User: The target is the RNA polymerase sigma factor 70 region 4 type 2 domain-containing protein from Paenibacillus larvae.

Target sequence: MEEQIRNDILHQAINQLKPKYRQIIIEFYFQEKPYKEIAQRLGLSQQALAQTLFRARKKLLHYFSKKWGRQTP

Starting nanobody, numbered sequentially along the chain: QVQLVETGGGLVQPGGSLRLSCTASGFNIRLYLITWYRQAPGKQRELVAVIFVLVGFINYTDSVRGRFTISRDNTKNMVYLQMNSLKPEDTAVYYCNVYGYGSWGQGTQVTVSS

Computed backbone of the complex, before any changes:
Amino acid sequence: MEEQIRNDILHQAINQLKPKYRQIIIEFYFQEKPYKEIAQRLGLSQQALAQTLFRARKKLLHYFSKKWGRQTP
Amino acid sequence: QVQLVETGGGLVQPGGSLRLSCTASGFNIRLYLITWYRQAPGKQRELVAVIFVLVGFINYTDSVRGRFTISRDNTKNMVYLQMNSLKPEDTAVYYCNVYGYGSWGQGTQVTVSS
Repeated sequence: MEEQIRNDILHQAINQLKPKYRQIIIEFYFQEKPYKEIAQRLGLSQQALAQTLFRARKKLLHYFSKKWGRQTP
Repeated sequence: QVQLVETGGGLVQPGGSLRLSCTASGFNIRLYLITWYRQAPGKQRELVAVIFVLVGFINYTDSVRGRFTISRDNTKNMVYLQMNSLKPEDTAVYYCNVYGYGSWGQGTQVTVSS
């Protein structure tokens, strides 16, 4: 079971993702759902899901980096 | 359940190097923002370096940028801090932790003295 993240910067960055990116990040990395399960539910090939995950991580990095710069000394 | 144990501290001359290790158990380091902090005698604990493996984020406080390097070994669930060009002002107890987590380990002492 995934424990709730207490990191405010990470939580805020995840919440800025578009819903599909947020869902895929949570399901794959935090809930550890199988790749095939996620791809089947979304009607995607596994290759398309891999590309979507890559883009979702890049967006997460973008939001995280911006929030980190504002909130840390 | 969640534990981070710091090792690798010691006594070193100015200009020297040390590599600190942070061994994590009870959680996967790739999913969390892992930090190195330090605390010199009589001072507040200060952030030194941070790594978030999931997105490839790394950052440093200005006083160590270019001299310290944070990295990880996901298979060993470890985070490292390579400290080069050490100065007396780097003397402190160094701690690794999950950012925002309220429990601290014993830390590892780094002493830079001629």

All structures and binding outcomes here are computed predictions, not measurements.

What does F57W do in the first trial?

Reply: F57W is predicted to be neutral. The binder's F57, in CDR2, lies against the target's helical residues L61, F64, S65 and W68. Tryptophan keeps all of these but S65, while the binder's N59 loses touch with W68. This mostly hydrophobic patch seems to accept a larger ring without rewarding it, and the starting design remains the current lead.

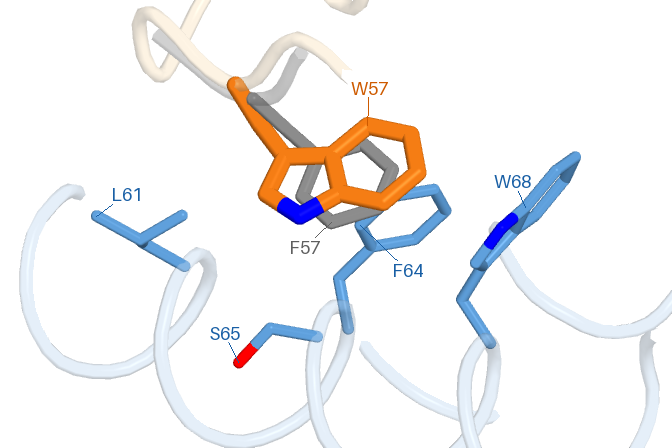
F57W beside target L61, F64, S65 and W68, with the old side chain gray, the new one orange and target residues blue. Throughout, dashed lines are the polar contacts of just the one model drawn; the text follows the consensus of the predictions, so the two can differ.

User: What about R30K, in CDR1?

Reply: It scores level with the current lead and is not kept. Neither arginine nor lysine makes a lasting contact with the target here, and the positive charge is preserved. A new contact between binder V2 and target M1 brings no evident benefit.

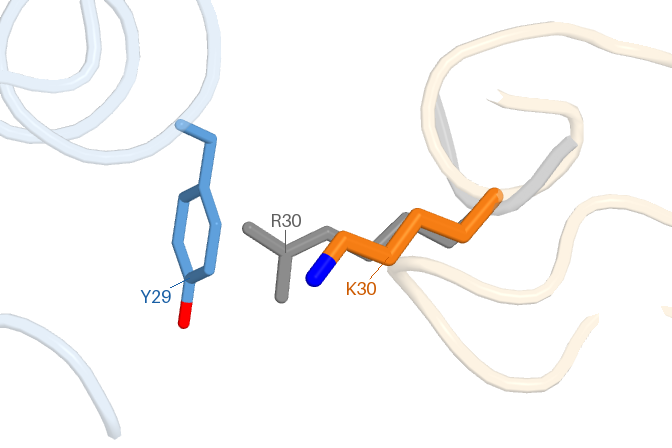
R30K shown with target Y29.

User: How does L33E/V50I/L54Q fare?

Reply: This variant is a poorer predicted binder and is dropped. In the current lead, CDR1's L33 touches target F64 and W68, while CDR2's V50 and L54 touch target W68 and Y29, respectively. The variant cannot be placed reliably on the target. Putting charged and polar groups against aromatic rings is a plausible cost, but no single mutation can be blamed.

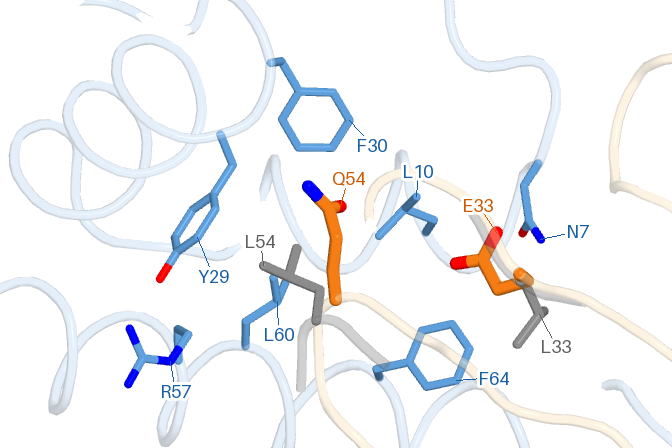
L33E and L54Q laid onto the earlier design's pose, near target L10, Y29, F30 and F64.

User: And L31F/V50I/G100N?

Reply: The combination scores below the current lead. Before the change, CDR1's L31 rests on target Y29, V50 meets target W68, and CDR3's G100 grazes target R6. Afterwards the binding geometry is uncertain. All three replacements add bulk, so crowding is possible, though their effects cannot be separated.

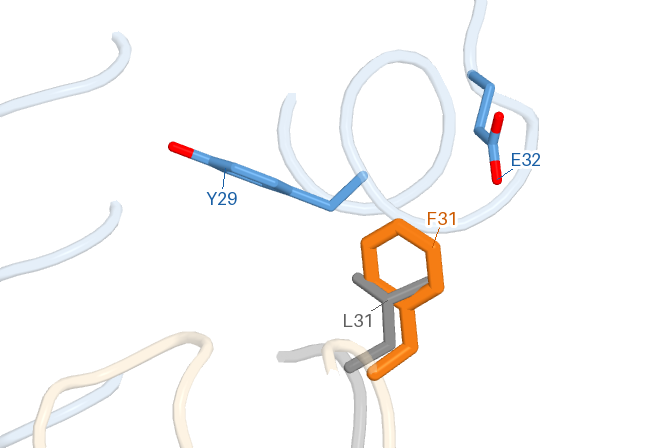
L31F shown with target Y29 and E32.

User: What happens with L33V?

Reply: L33V is predicted to be strongly beneficial and becomes the current lead. Leucine reaches both F64 and W68 on the target, whereas valine touches only F64. Binder R30 gains a contact with target Y29, while binder N59 and Y99 lose theirs with target W68 and N7. The contacts alone do not explain so large a gain, but a shorter hydrophobic side chain may let the surfaces settle together more comfortably.

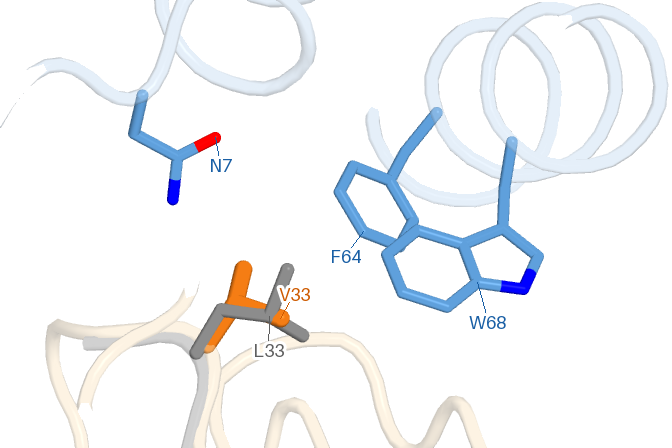
L33V among target N7, F64 and W68.

User: What does Y99P do in CDR3?

Reply: It scores far below the current lead. The tyrosine lies against target I9 and W68, but with proline the nanobody shifts and position 99 meets target E3, R6 and N7 instead. Binder W104 picks up target E3, and binder R30 leaves target Y29. Losing the ring and constraining the backbone probably both disturb the fit.

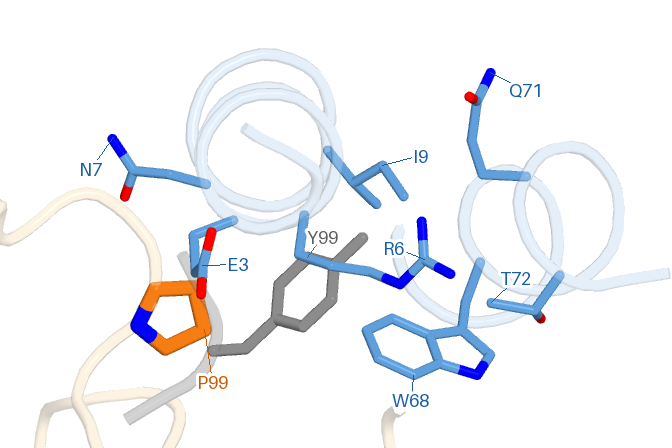
Y99P with target E3, R6, N7, I9 and W68.

User: How about L54H?

Reply: L54H makes a much poorer predicted binder. The leucine sits against target Y29, and with histidine no dependable arrangement of the complex emerges. A rigid, more polar ring seems ill suited to a spot filled by an aliphatic side chain.

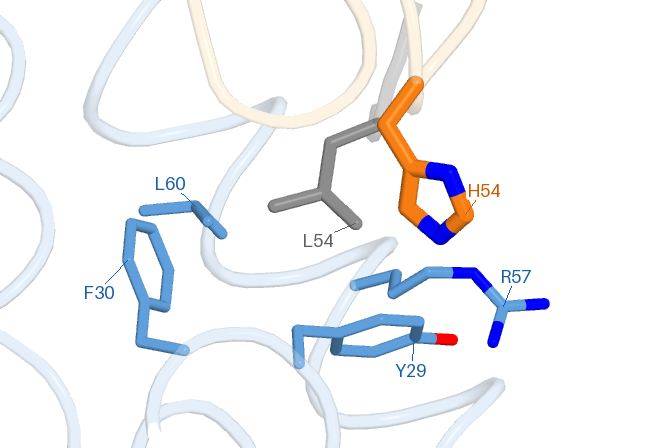
L54H laid onto the earlier design's pose, beside target Y29, F30, R57 and L60.

User: What is the effect of F57M?

Reply: It is predicted to be strongly deleterious. Phenylalanine's contacts with target L61, F64, S65 and W68 give way to an uncertain binding mode. Methionine is hydrophobic too, so the flat, rigid surface of a ring may be what counts here.

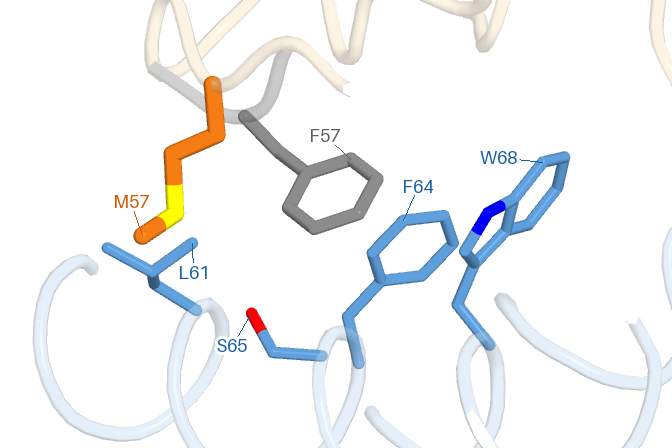
F57M laid onto the earlier design's pose, with target L61, F64, S65 and W68.

User: And F57K?

Reply: Lysine scores far below the current lead as well, and the model cannot settle on a placement. It removes the ring and brings a positive charge to the largely nonpolar patch around target L61, F64 and W68, where burial is likely to be costly.

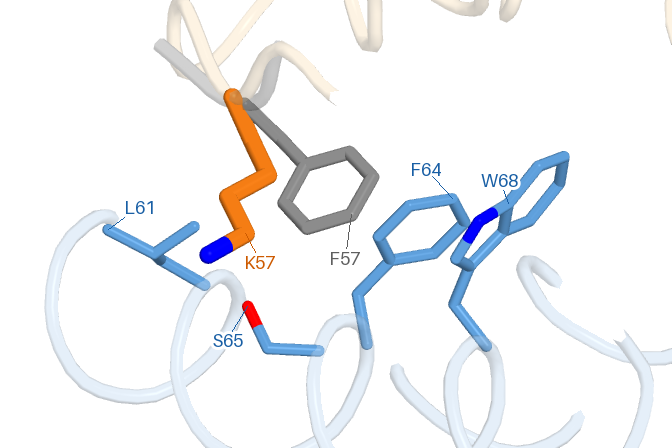
F57K laid onto the earlier design's pose, facing target L61, F64, S65 and W68.

User: What does G100S change?

Reply: The mutation is predicted to be neutral, so glycine stays. In the current lead, G100 only brushes target Q4, and serine only brushes target D8. A small polar side chain appears to fit without reaching far enough to matter.

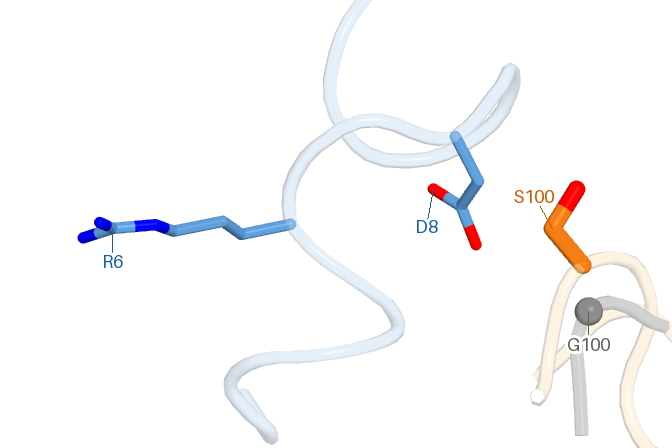
G100S near target R6 and D8.

User: How does V55I/Y99P/G100Y compare?

Reply: It is a far poorer predicted binder, with no trustworthy position on the target. The mutations alter CDR2's V55, which touches target L60 and L61, along with Y99 on target I9 and W68 and the marginal G100. Y99P is very damaging by itself and could account for the result, so little can be said about the other two.

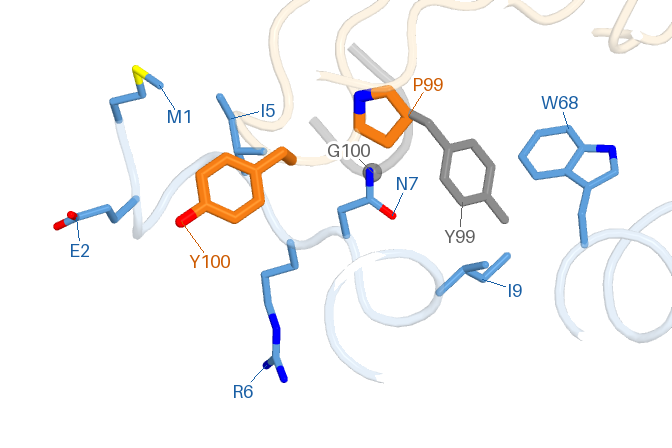
Y99P and G100Y laid onto the earlier design's pose, near target I5, R6, N7, I9 and W68.

User: What about F57L?

Reply: F57L scores far below the current lead. Phenylalanine spans target L61, F64, S65 and W68, whereas the leucine variant has no well-defined docking. Together with the methionine result, this suggests that the patch needs an aromatic side chain and that hydrophobicity alone is insufficient.

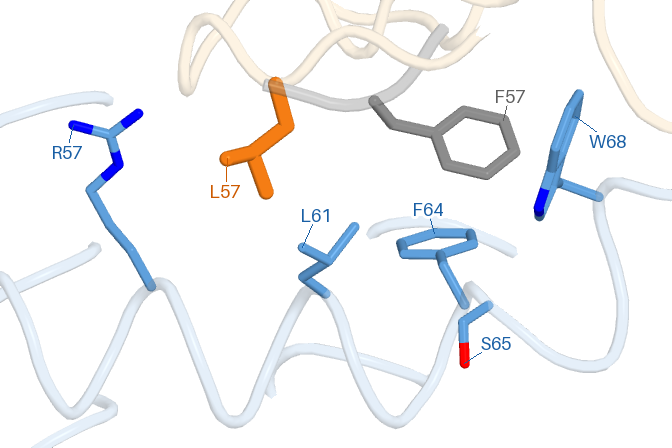
F57L with target R57, L61, F64, S65 and W68.

User: What comes of R30K/L31M/Y99F?

Reply: Together they are predicted to be strongly deleterious. Lysine loses the contact that R30 now makes with target Y29. M31 still touches Y29 as leucine does, and F99 keeps tyrosine's contacts with target I9 and W68. These modest changes do not readily explain the size of the drop. R30K is neutral in the starting design, but there the arginine has no steady contact to lose.

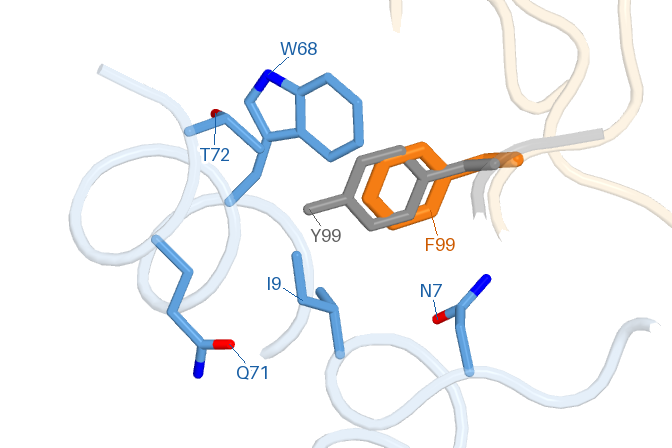
Y99F with target N7, I9, W68, Q71 and T72.

User: And R30Y/Y32L/G100Q?

Reply: This variant scores above the current lead and replaces it. In CDR1, Y30 takes over arginine's contact with target Y29, and position 32 has no stable contact before or after. Where G100 hardly reaches the target, Q100 lies against D8 and hydrogen bonds to Q71 and the backbone of I9. Glutamine's length and amide group offer a plausible explanation, but the gain belongs to the three mutations together.

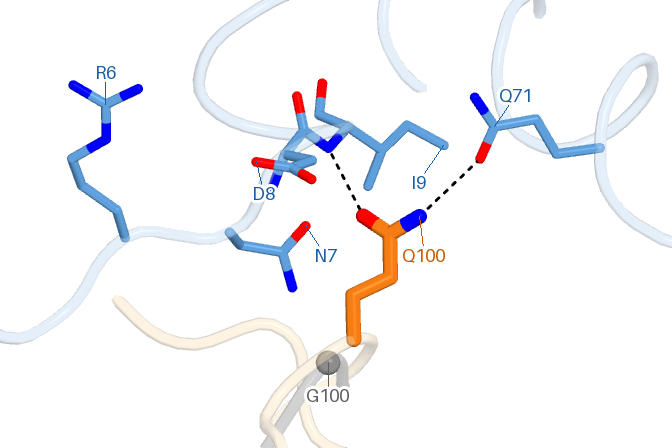
G100Q among target R6, N7, D8, I9 and Q71.

User: What does F52V do in CDR2?

Reply: It gives a better predicted binder, which becomes the current lead. Phenylalanine touches target L10, L60 and F64, and valine retains L10 and F64. The binder's L54 now reaches target L10 and L60, and its backbone hydrogen bonds to target R57, although binder Q100 loses its bond to target Q71. The smaller side chain may make room for the loop to seat more closely.

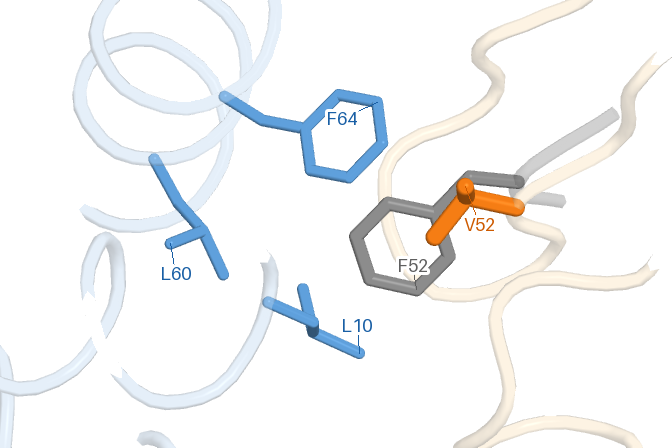
F52V beside target L10, L60 and F64.

User: How does F57Y do?

Reply: It scores about the same as the current lead, so phenylalanine is retained. Tyrosine preserves the contacts with target L61, F64, S65 and W68, while binder L54 trades target L10 for F30. This fits the inference that the ring matters most, with the added hydroxyl simply tolerated.

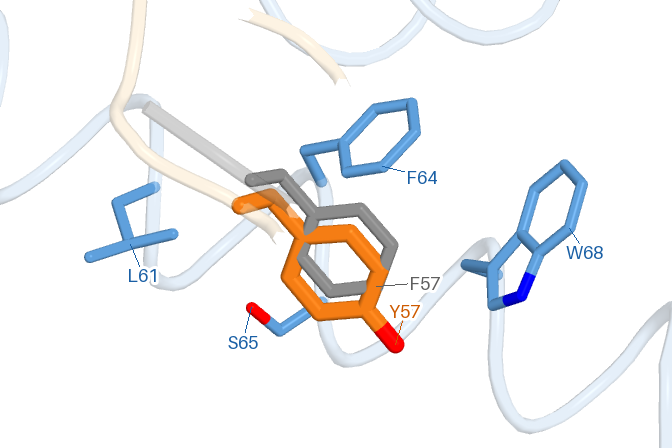
F57Y against target L61, F64, S65 and W68.

User: What about Y99F on its own?

Reply: Y99F is predicted to be neutral and is not carried forward. In the current lead, Y99 touches target I9 and W68 and hydrogen bonds to target Q71. Phenylalanine loses that bond, keeps the other two contacts and adds target T72. Binder Q100 regains its bond to Q71, perhaps compensating, while giving up its packing against I9. The hydroxyl looks dispensable in this design.

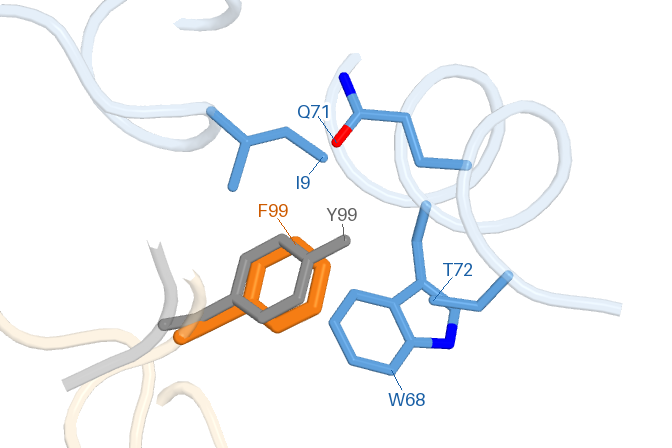
Y99F alongside target I9, W68, Q71 and T72.

User: What is the outcome for V52P?

Reply: Proline scores far below the current lead. Valine nestles against target L10 and F64, but the proline variant cannot be positioned with confidence. Since the two are similar in size, the likelier problem is proline's restricted backbone and missing amide hydrogen, which could distort CDR2.

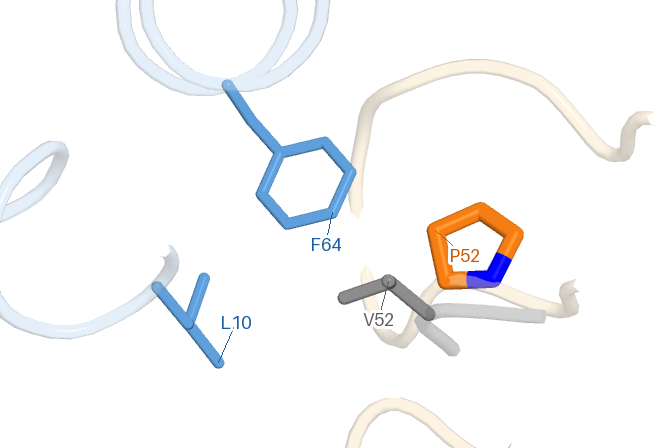
V52P laid onto the earlier design's pose, with target L10 and F64.

User: And T35R/F57Y/Y101L?

Reply: That is a much poorer predicted binder, with an unresolved binding mode. In the current lead, CDR1's T35 skims target W68 and F57 covers its usual patch. CDR3's Y101 touches target I5 and D8 and hydrogen bonds to the backbone of I5. F57Y alone is neutral, so suspicion falls on a bulky, charged arginine near W68, the loss of Y101's interactions, or both.

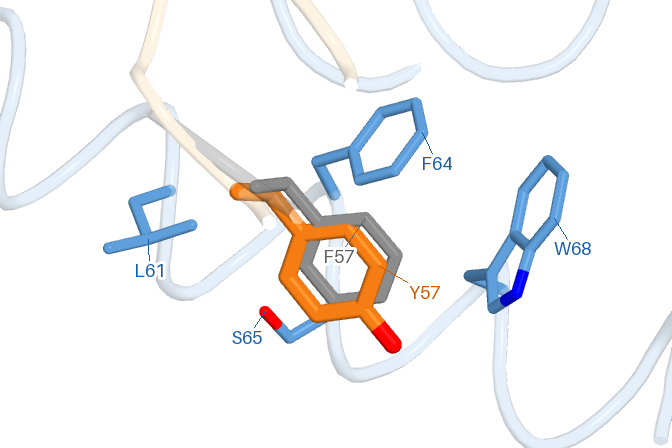
F57Y shown with target L61, F64, S65 and W68.

User: Which design comes out best, and what does this target want from a binder?

Reply: The best carries R30Y/Y32L/L33V/F52V/G100Q. It scores far above the starting design, though its modelled interface is only moderately confident.

Its sequence is: QVQLVETGGGLVQPGGSLRLSCTASGFNIYLLVITWYRQAPGKQRELVAVIVVLVGFINYTDSVRGRFTISRDNTKNMVYLQMNSLKPEDTAVYYCNVYQYGSWGQGTQVTVSS

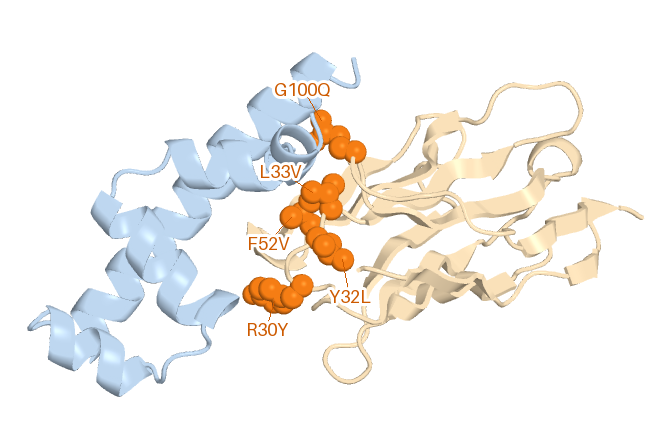
The whole final complex, with the target pale blue, the binder pale orange and side chains that differ from the start as orange spheres.

The predictions favor a mostly hydrophobic surface against the target's helices. Binder position 57 needs an aromatic ring over target L61, F64 and W68, with phenylalanine, tyrosine and tryptophan comparable where tried. Positions 33 and 52 prefer compact valines beside target F64 to the larger original residues. Leucine suits position 54, against target L10, Y29 and L60. Around these, binder L47 and V50 meet target W68, V55 meets L60 and L61, and Y30 and L31 meet Y29 and F30, though these positions are less well tested.

In CDR3, the predictions favor tyrosine or phenylalanine at 99, against target I9 and W68. Binder Q100 and Y101 add hydrogen bonds to the target backbone at I9 and I5, although neither residue's contribution is isolated.

They disfavor methionine, leucine or lysine at 57, histidine at 54, and proline at 52 or 99. Charged residues at 33 or 35 also look risky, but that evidence comes only from combined mutations.